The target was ecotin: MKKLVGFLVLSLCGCGVSKSTMDISMYPKAQENQVQHTITLAPLKNEQDHKVELFLAKEMMLDCNYHSLPATFAEKNLKSWGYSYYQVATDGNVRSTMMACPEREAKKGEVLSEGFLQNYNSKLPLVIYTPKGYQVKYRVWRADSEKKTAELSK

The starting minibinder was: GFSKSFLEVAKNAYDYEVYPEDDDYPYVILYFKDEDGYPFKSELIFENKEDLEEFVKEFEKVRREKQ

In silico complex, binder last:
């Protein structure tokens, strides 16, 4: 009898089903030198207050210096409205400072590109094409609910 | 000075280019392949030519010993 409560706790049907697979068959197949990445965003109540920031990422050994991956996100469109996708270009040239890092060994980490911001829309998948050997990372921004007024300069 | 911690990483480069006299800054390009064989590069930016020359001297020594 008390075991039935555990089954109700597993009502993951609502949560798990929210990850339903979107049809992406209309998007181009990745070329031989490319990888297709897909992001499915969870529905939110106030999506207009959110942004998604995308990054090109590469795993490499990093030290305490600054490391940056160049990337260009180009928005492309399918034949119909609302079906955007992104082509990411990079020359793979990670730029690094070479300041002294005493007592620090290089460790496996991820170098990131500059972020590419776009609107949060859970009704469409984010479809991104990169060269092979890269990952796509993302994070979500949320705006404050209130706008503040600037002070006037004297 | 320059980062000594990166010399161990640099020795795994399969090729390199040295630009001590660039108009913007002295730099070295190291050419790598990842675990899956896909190419990428590191452009190492030095504060001055002297640091670059010291790095290259040390790097070329490590490269000879690897052979």
């Amino acid at each position: 009898m008390k075991k039935l409560v555990g089954f109700l706790v597993l009502s993951l049907c609502g949560c798990g089903v929210s990850k339903s697979t979107m049809d992406i068959s209309m998007y181009p197949k990745a070329q031989e030198n490319q990888v297709q990445h897909t992001i499915t965003l969870a529905p939110l109540k106030n999506e207009q207050d959110h942004k998604v920031e995308l990054f090109l990422a590469k795993e490499m050994m990093l030290d305490c210096n600054y490391h940056s991956l160049p990337a260009t996100f180009a928005e492309k469109n399918l034949k119909s409205w609302g079906y955007s996708y992104y082509q990411v270009a990079t020359d793979g040239n990670v730029r690094s400072t070479m300041m002294a890092c005493p007592e620090r060994e290089a460790k496996k980490g991820e170098v990131l590109s500059e972020g590419f911001l776009q609107n949060y829309n859970s009704k469409l998948p984010l479809v991104i094409y990169t060269p092979k050997g890269y990952q796509v990372k993302y994070r979500v921004w949320r705006a404050d609910s209130e706008k503040k007024t600037a002070e006037l300069s004297k | 000075g320059f980062s000594k911690s990166f010399l161990e990483v640099a020795k795994n480069a399969y090729d390199y280019e040295v630009y001590p006299e660039d108009d913007d800054y002295p730099y070295v390009i190291l050419y790598f392949k990842d675990e899956d064989g896909y190419p990428f590069k590191s452009e190492l930016i030095f504060e001055n030519k002297e640091d670059l020359e010291e790095f290259v001297k040390e790097f070329e020594k490590v490269r000879r010993e690897k052979q």

All structures and outcomes here were computed rather than measured, with each replacement judged from its predicted interface.

## Variant 1: strand 3

When introduced into this binder, K41H and I45L impaired predicted binding. Both positions kept their backbone hydrogen bonds to the target. H41 added a hydrogen bond to target N93 but stopped packing against G92, while L45 lost isoleucine's contact with target R95. Poorer packing may have outweighed the new bond. The starting design remained the template.

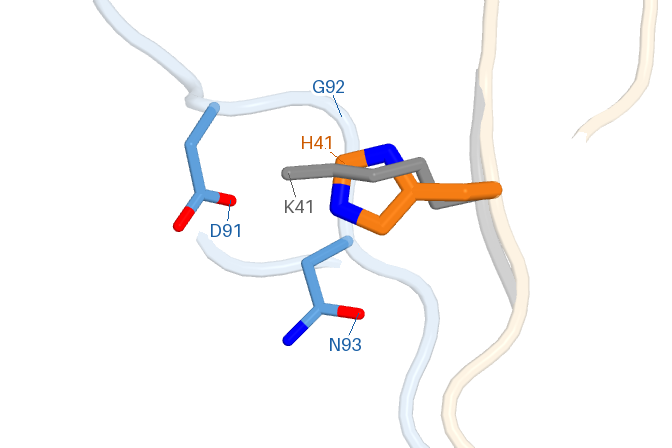
K41H beside target D91, G92 and N93, with the old side chain gray, the new one orange and target residues blue. Each close-up shows one of several predicted models, with close polar atoms joined by dashes; the text goes by what most predictions agree on, which may be fewer bonds.

## Variant 2: two aromatic positions

Y38V with F55W: essentially no change in predicted binding, so neither was kept. In strand 3, the smaller V38 still touched target K132 but no longer reached G133. In helix 2, W55 lay against target M98 as phenylalanine had. Both sites seemed to tolerate a change in size.

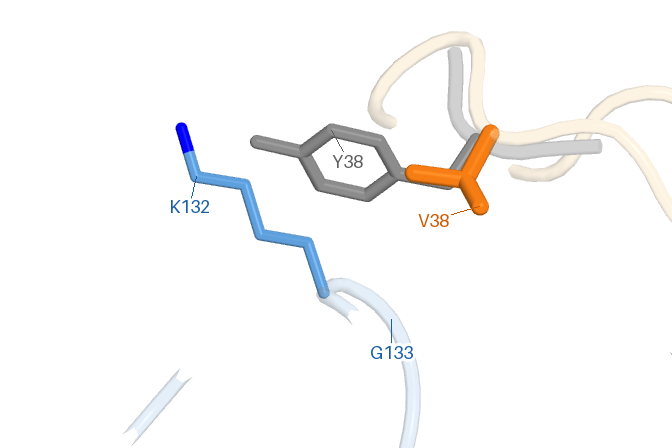
Y38V beside target K132 and G133.

## Variant 3: helix 1 and strand 3

The predicted effect of S5R, F6V and F40R was much weaker binding. S5 had hydrogen-bonded to target D63, F6 had only grazed the target, and F40 had rested on target K58 and M60. The variant could not be placed reliably, so its contacts were unknown, although arginine near K58 could have brought like charges together.

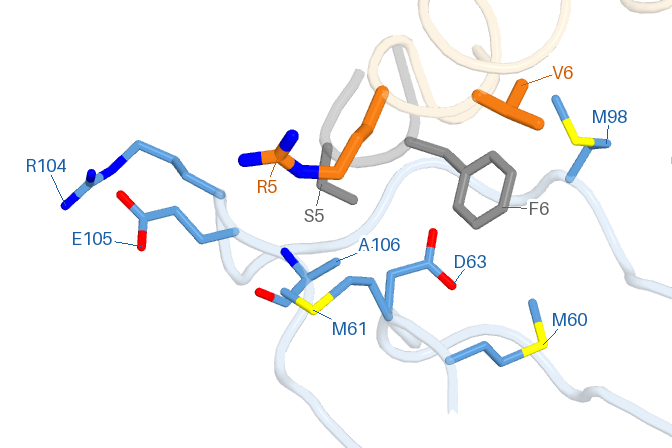
S5R and F6V among target M60, D63, M98, R104 and E105.

## Variant 4: a loop and two strands

Introducing S3M, D34Q and F40W greatly impaired modelled binding and left no dependable arrangement of the complex. Methionine lacked the hydroxyl that S3 had offered target D63, and neutral glutamine could not reproduce D34's salt bridge with target K58. Tryptophan may also have crowded the site that F40 had filled.

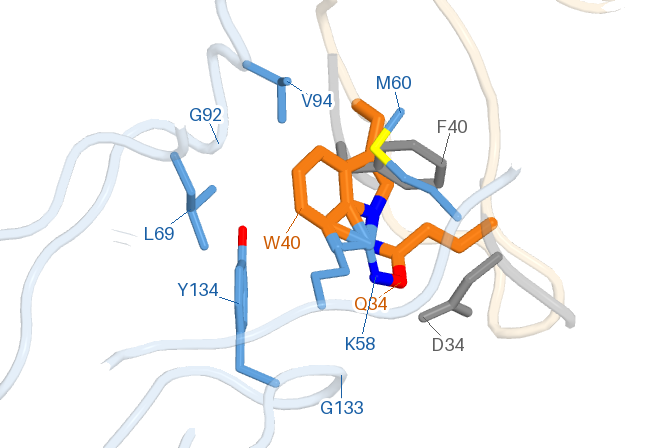
F40W and D34Q near target K58, M60, V94 and Y134.

## Variant 5: positions 5 and 44

S5A with L44F: a much worse predicted binder. A5 lost the hydrogen bond to target D63, while the larger F44 touched target S96 as well as M98. Elsewhere, binder S3 lost its backbone bond to M98, and binder Y25 its hydrogen bond to target R95. Either replacement could have disturbed the fit.

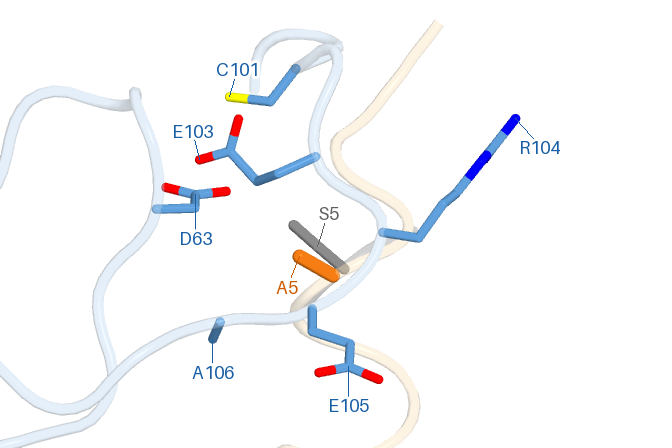
S5A near target D63, E105 and A106.

## Variant 6: both helices

The predicted effect of S5A with E50K was stronger binding, and this variant became the template. A5 gave up the bond to target D63 and nestled against E103, R104 and E105, while position 50 had no lasting target contact before or after. Binder F2 and S3 gained packing on target M98 and C101, respectively, and binder E43 added a backbone hydrogen bond to target N93.

The S3 and Y25 bonds lost in variant 5 disappeared here too, which pointed to L44F as the earlier problem, though E50K might instead have compensated.

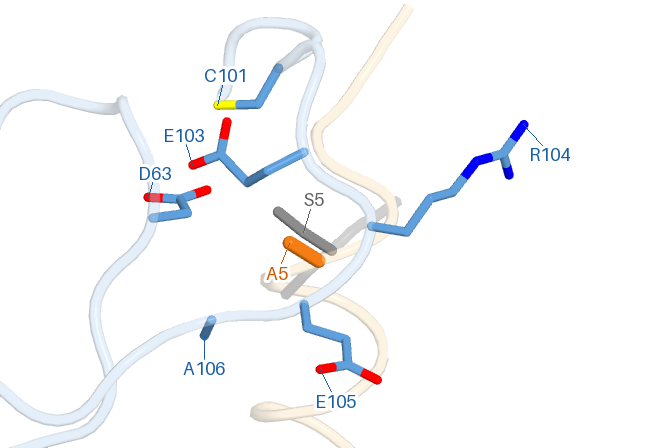
S5A near target D63, C101, E103, R104 and E105.

## Variant 7: polar residues in strand 3

When introduced into the new template, Y38E, F40Q and I45Q severely impaired predicted binding. Y38 had covered target K132 and G133, F40 had covered target K58 and M60, and I45 had paired with the target backbone. No trustworthy structure emerged, but removing so much nonpolar surface plausibly undermined the strand's fit.

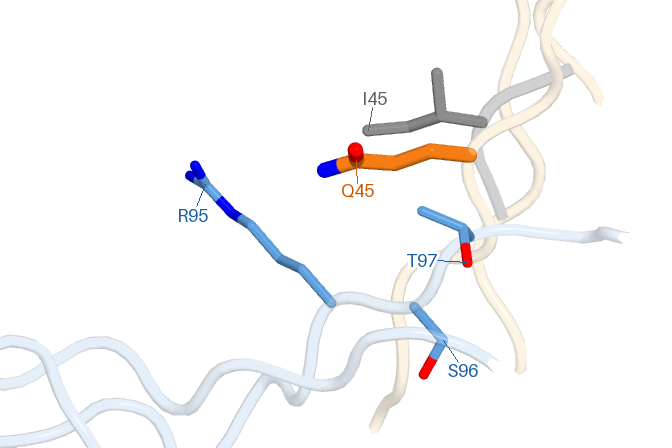
I45Q beside target R95, S96 and T97.

## Variant 8: positions 5, 45 and 46

A5N, I45L and F46L: a much worse binder in the prediction. N5 gained a hydrogen bond to the backbone of target E103, and L46 still touched target M98, but L45 lost its backbone bond to M98. Both variants carrying I45L had now fared worse, perhaps because beta-branched isoleucine better suited a strand, though neither isolated that replacement.

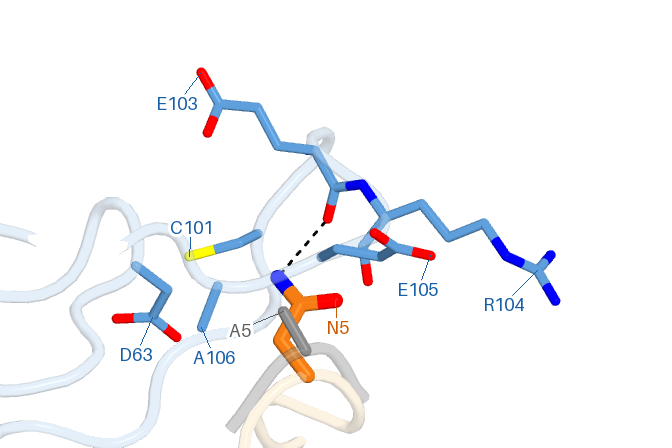
A5N near target E103, R104 and E105.

## Variant 9: positions 3, 6 and 43

The expected effect of S3I, F6H and E43V was far weaker binding, with the binder's placement left uncertain. In the template, S3 hydrogen-bonded to target D63, F6 sat among target M60, D63, H67 and M98, and E43 formed a salt bridge with target R95. The replacements removed two polar partners and made a hydrophobic contact more polar, any of which could have mattered.

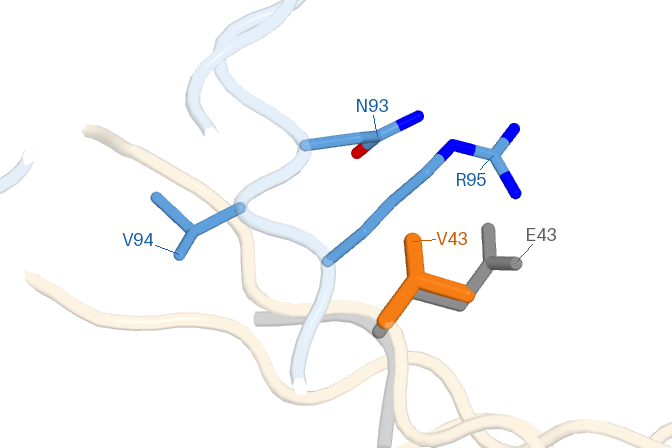
E43V beside target N93, V94 and R95.

## Variant 10: charged side chains

Introduced together, F6R, E8D and E43D greatly impaired computed binding. The shorter D43 kept the salt bridge with target R95 but lost a hydrogen bond to N93. R6 bonded to target S96 and left M60, while D8 lost a marginal contact with target R104. Placing arginine's charge against target M98 may have been costly.

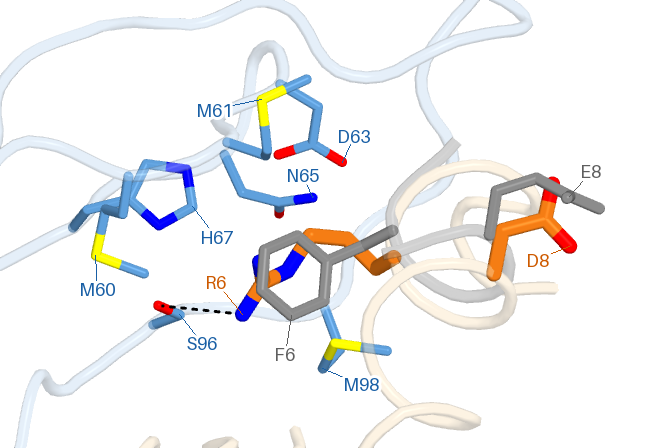
F6R and E8D with target M60, D63, H67, S96 and M98.

## Variant 11: positions 38 and 45

Y38D with I45G: a far worse predicted binder, with no reliable bound structure. Aspartate removed the ring that had lain on target K132 and G133. Glycine could in principle keep I45's backbone bonds to target S96 and M98, but its flexibility may have loosened the strand.

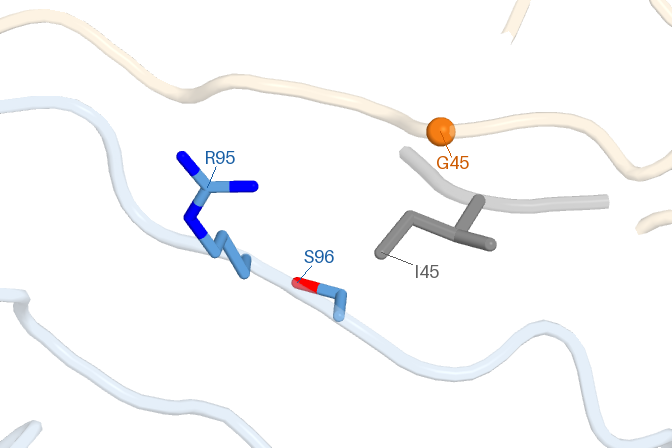
I45G beside target R95 and S96.

## Variant 12: positions 42 and 47

With S42Q and E47A, binding was predicted to get neither stronger nor weaker, and the template stayed. S42 had only brushed the target, whereas Q42 reached target M60 and V94 and hydrogen-bonded to S96. However, binder F6 lost contact with target M60, D63 and H67, possibly cancelling that gain. Position 47 made no persistent contact either way.

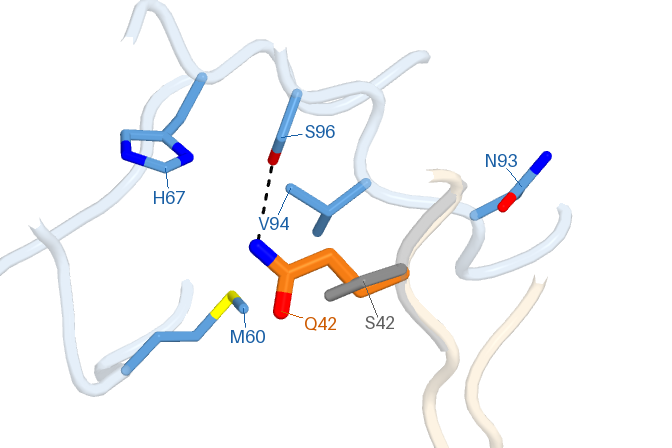
S42Q among target M60, V94 and S96.

## Variant 13: positions 32, 42 and 62

When introduced into the template, F32W, S42Q and V62K improved predicted binding, and all three were carried forward. Q42 packed against target M60, V94 and S96, again hydrogen-bonding to S96, and binder S3 gained packing on target M98. Neither W32 in strand 2 nor K62 in helix 2 steadily touched the target. Since S42Q had brought no net gain in variant 12, they may have helped through the binder's own fold.

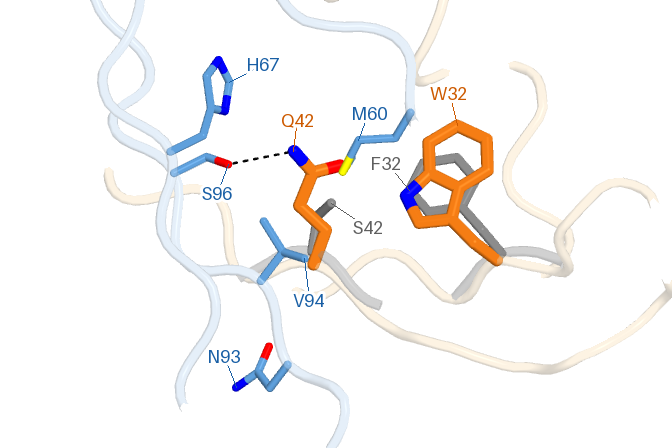
S42Q and F32W with target M60, H67, V94 and S96.

## Variant 14: three hydrophobic positions

F6R, F40Y and L44R: a much worse modelled binder, whose position on the target was unresolved. Binder F6 and L44 had both leaned on target M98, so two arginines probably suited that nonpolar side chain poorly. The effect of Y40's added hydroxyl could not be separated from theirs.

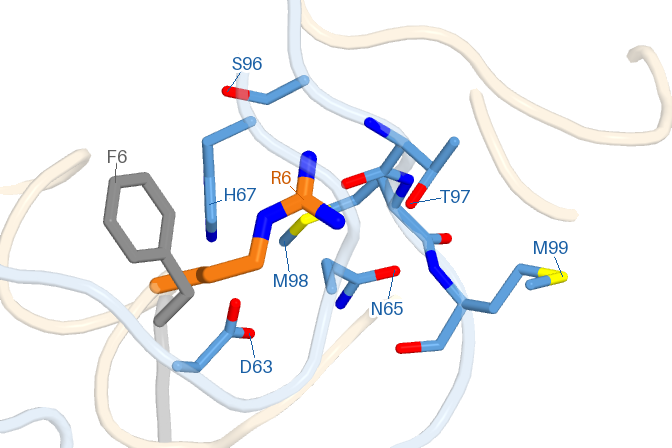
F6R, laid onto the earlier design's pose, near target D63, H67 and M98.

## Variant 15: positions 6 and 63

The computed effect of F6M and R63K was little change in binding, and neither was adopted. M6 preserved the contacts with target D63 and M98 and added L62, while binder position 63 still had no steady target partner. This suggested that position 6 could do without a ring if its side chain stayed large and hydrophobic.

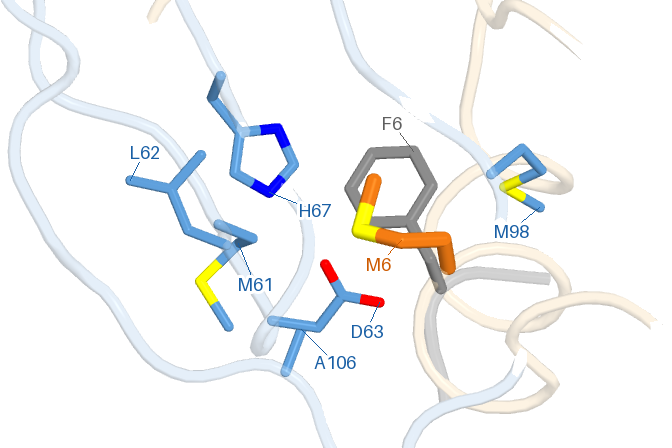
F6M near target L62, D63 and M98.

## Variant 16: positions 38 and 41

When introduced into this binder, Y38Q and K41S had no clear effect on predicted binding, leaving the template unchanged. Q38 retained contact with target K132 but not G133. S41 traded packing on target N93 for a hydrogen bond and kept its backbone bonds to G92 and V94, which probably mattered more than the side chain.

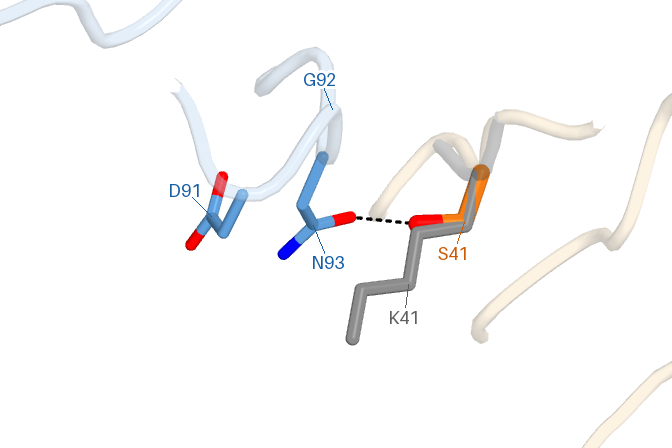
K41S beside target D91, G92 and N93.

## Variant 17: near the N terminus

F2M with A5M: a much worse predicted binder. M2 still touched target M98, and M5 kept target R104 and E105 but lost E103. Between them, binder S3 lost its hydrogen bond to target D63, its packing on M98 and its backbone bond to M99. A bulkier residue 5 may have displaced this segment.

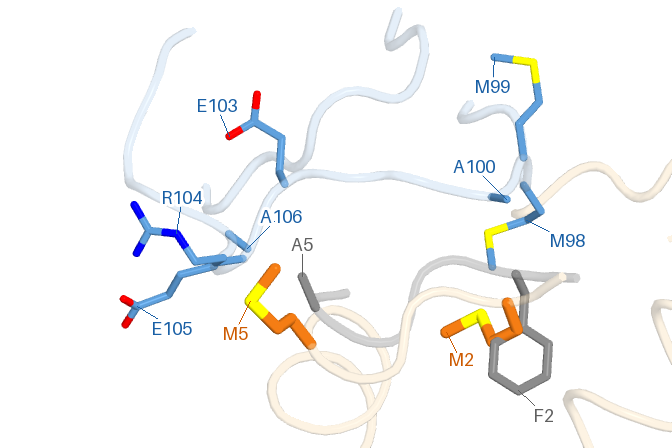
A5M and F2M near target M98, M99, E103, R104 and E105.

## The resulting design

The best design was variant 13, which carried S5A, F32W, S42Q, E50K and V62K and was predicted to bind far better than the start.

Its sequence was: GFSKAFLEVAKNAYDYEVYPEDDDYPYVILYWKDEDGYPFKQELIFENKKDLEEFVKEFEKKRREKQ

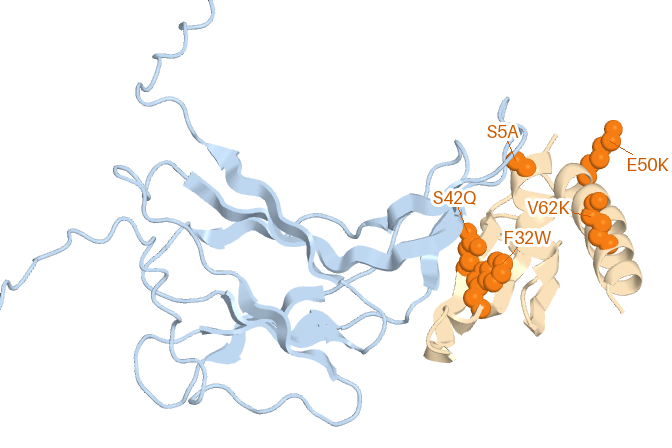
The final complex, with the target pale blue, the binder pale orange and the side chains that differ from the start as orange spheres.

The predictions favored a binder strand whose positions 41, 43 and 45 paired with the backbone of target G92, V94, S96 and M98. Along it, they favored phenylalanine at 40 against target K58 and M60, glutamate at 43 beside target N93 and R95, and isoleucine at 45. Glutamine at 42, accompanied by binder W32 and K62, usefully reached target S96. Acidic binder residues D34 and E35 met target K58 and K108, respectively, while positions 38 and 41 tolerated smaller neutral side chains.

They also favored surrounding target M98 with hydrophobic residues at binder positions 2, 6, 44, 46 and 55, with serine at 3 bonding to target D63 and a small alanine at 5. Although replacements were always tested in combination, the predictions argued against extra bulk at 5 or 44, charge around target M98, replacing binder F40, and any loosening of the strand at 45.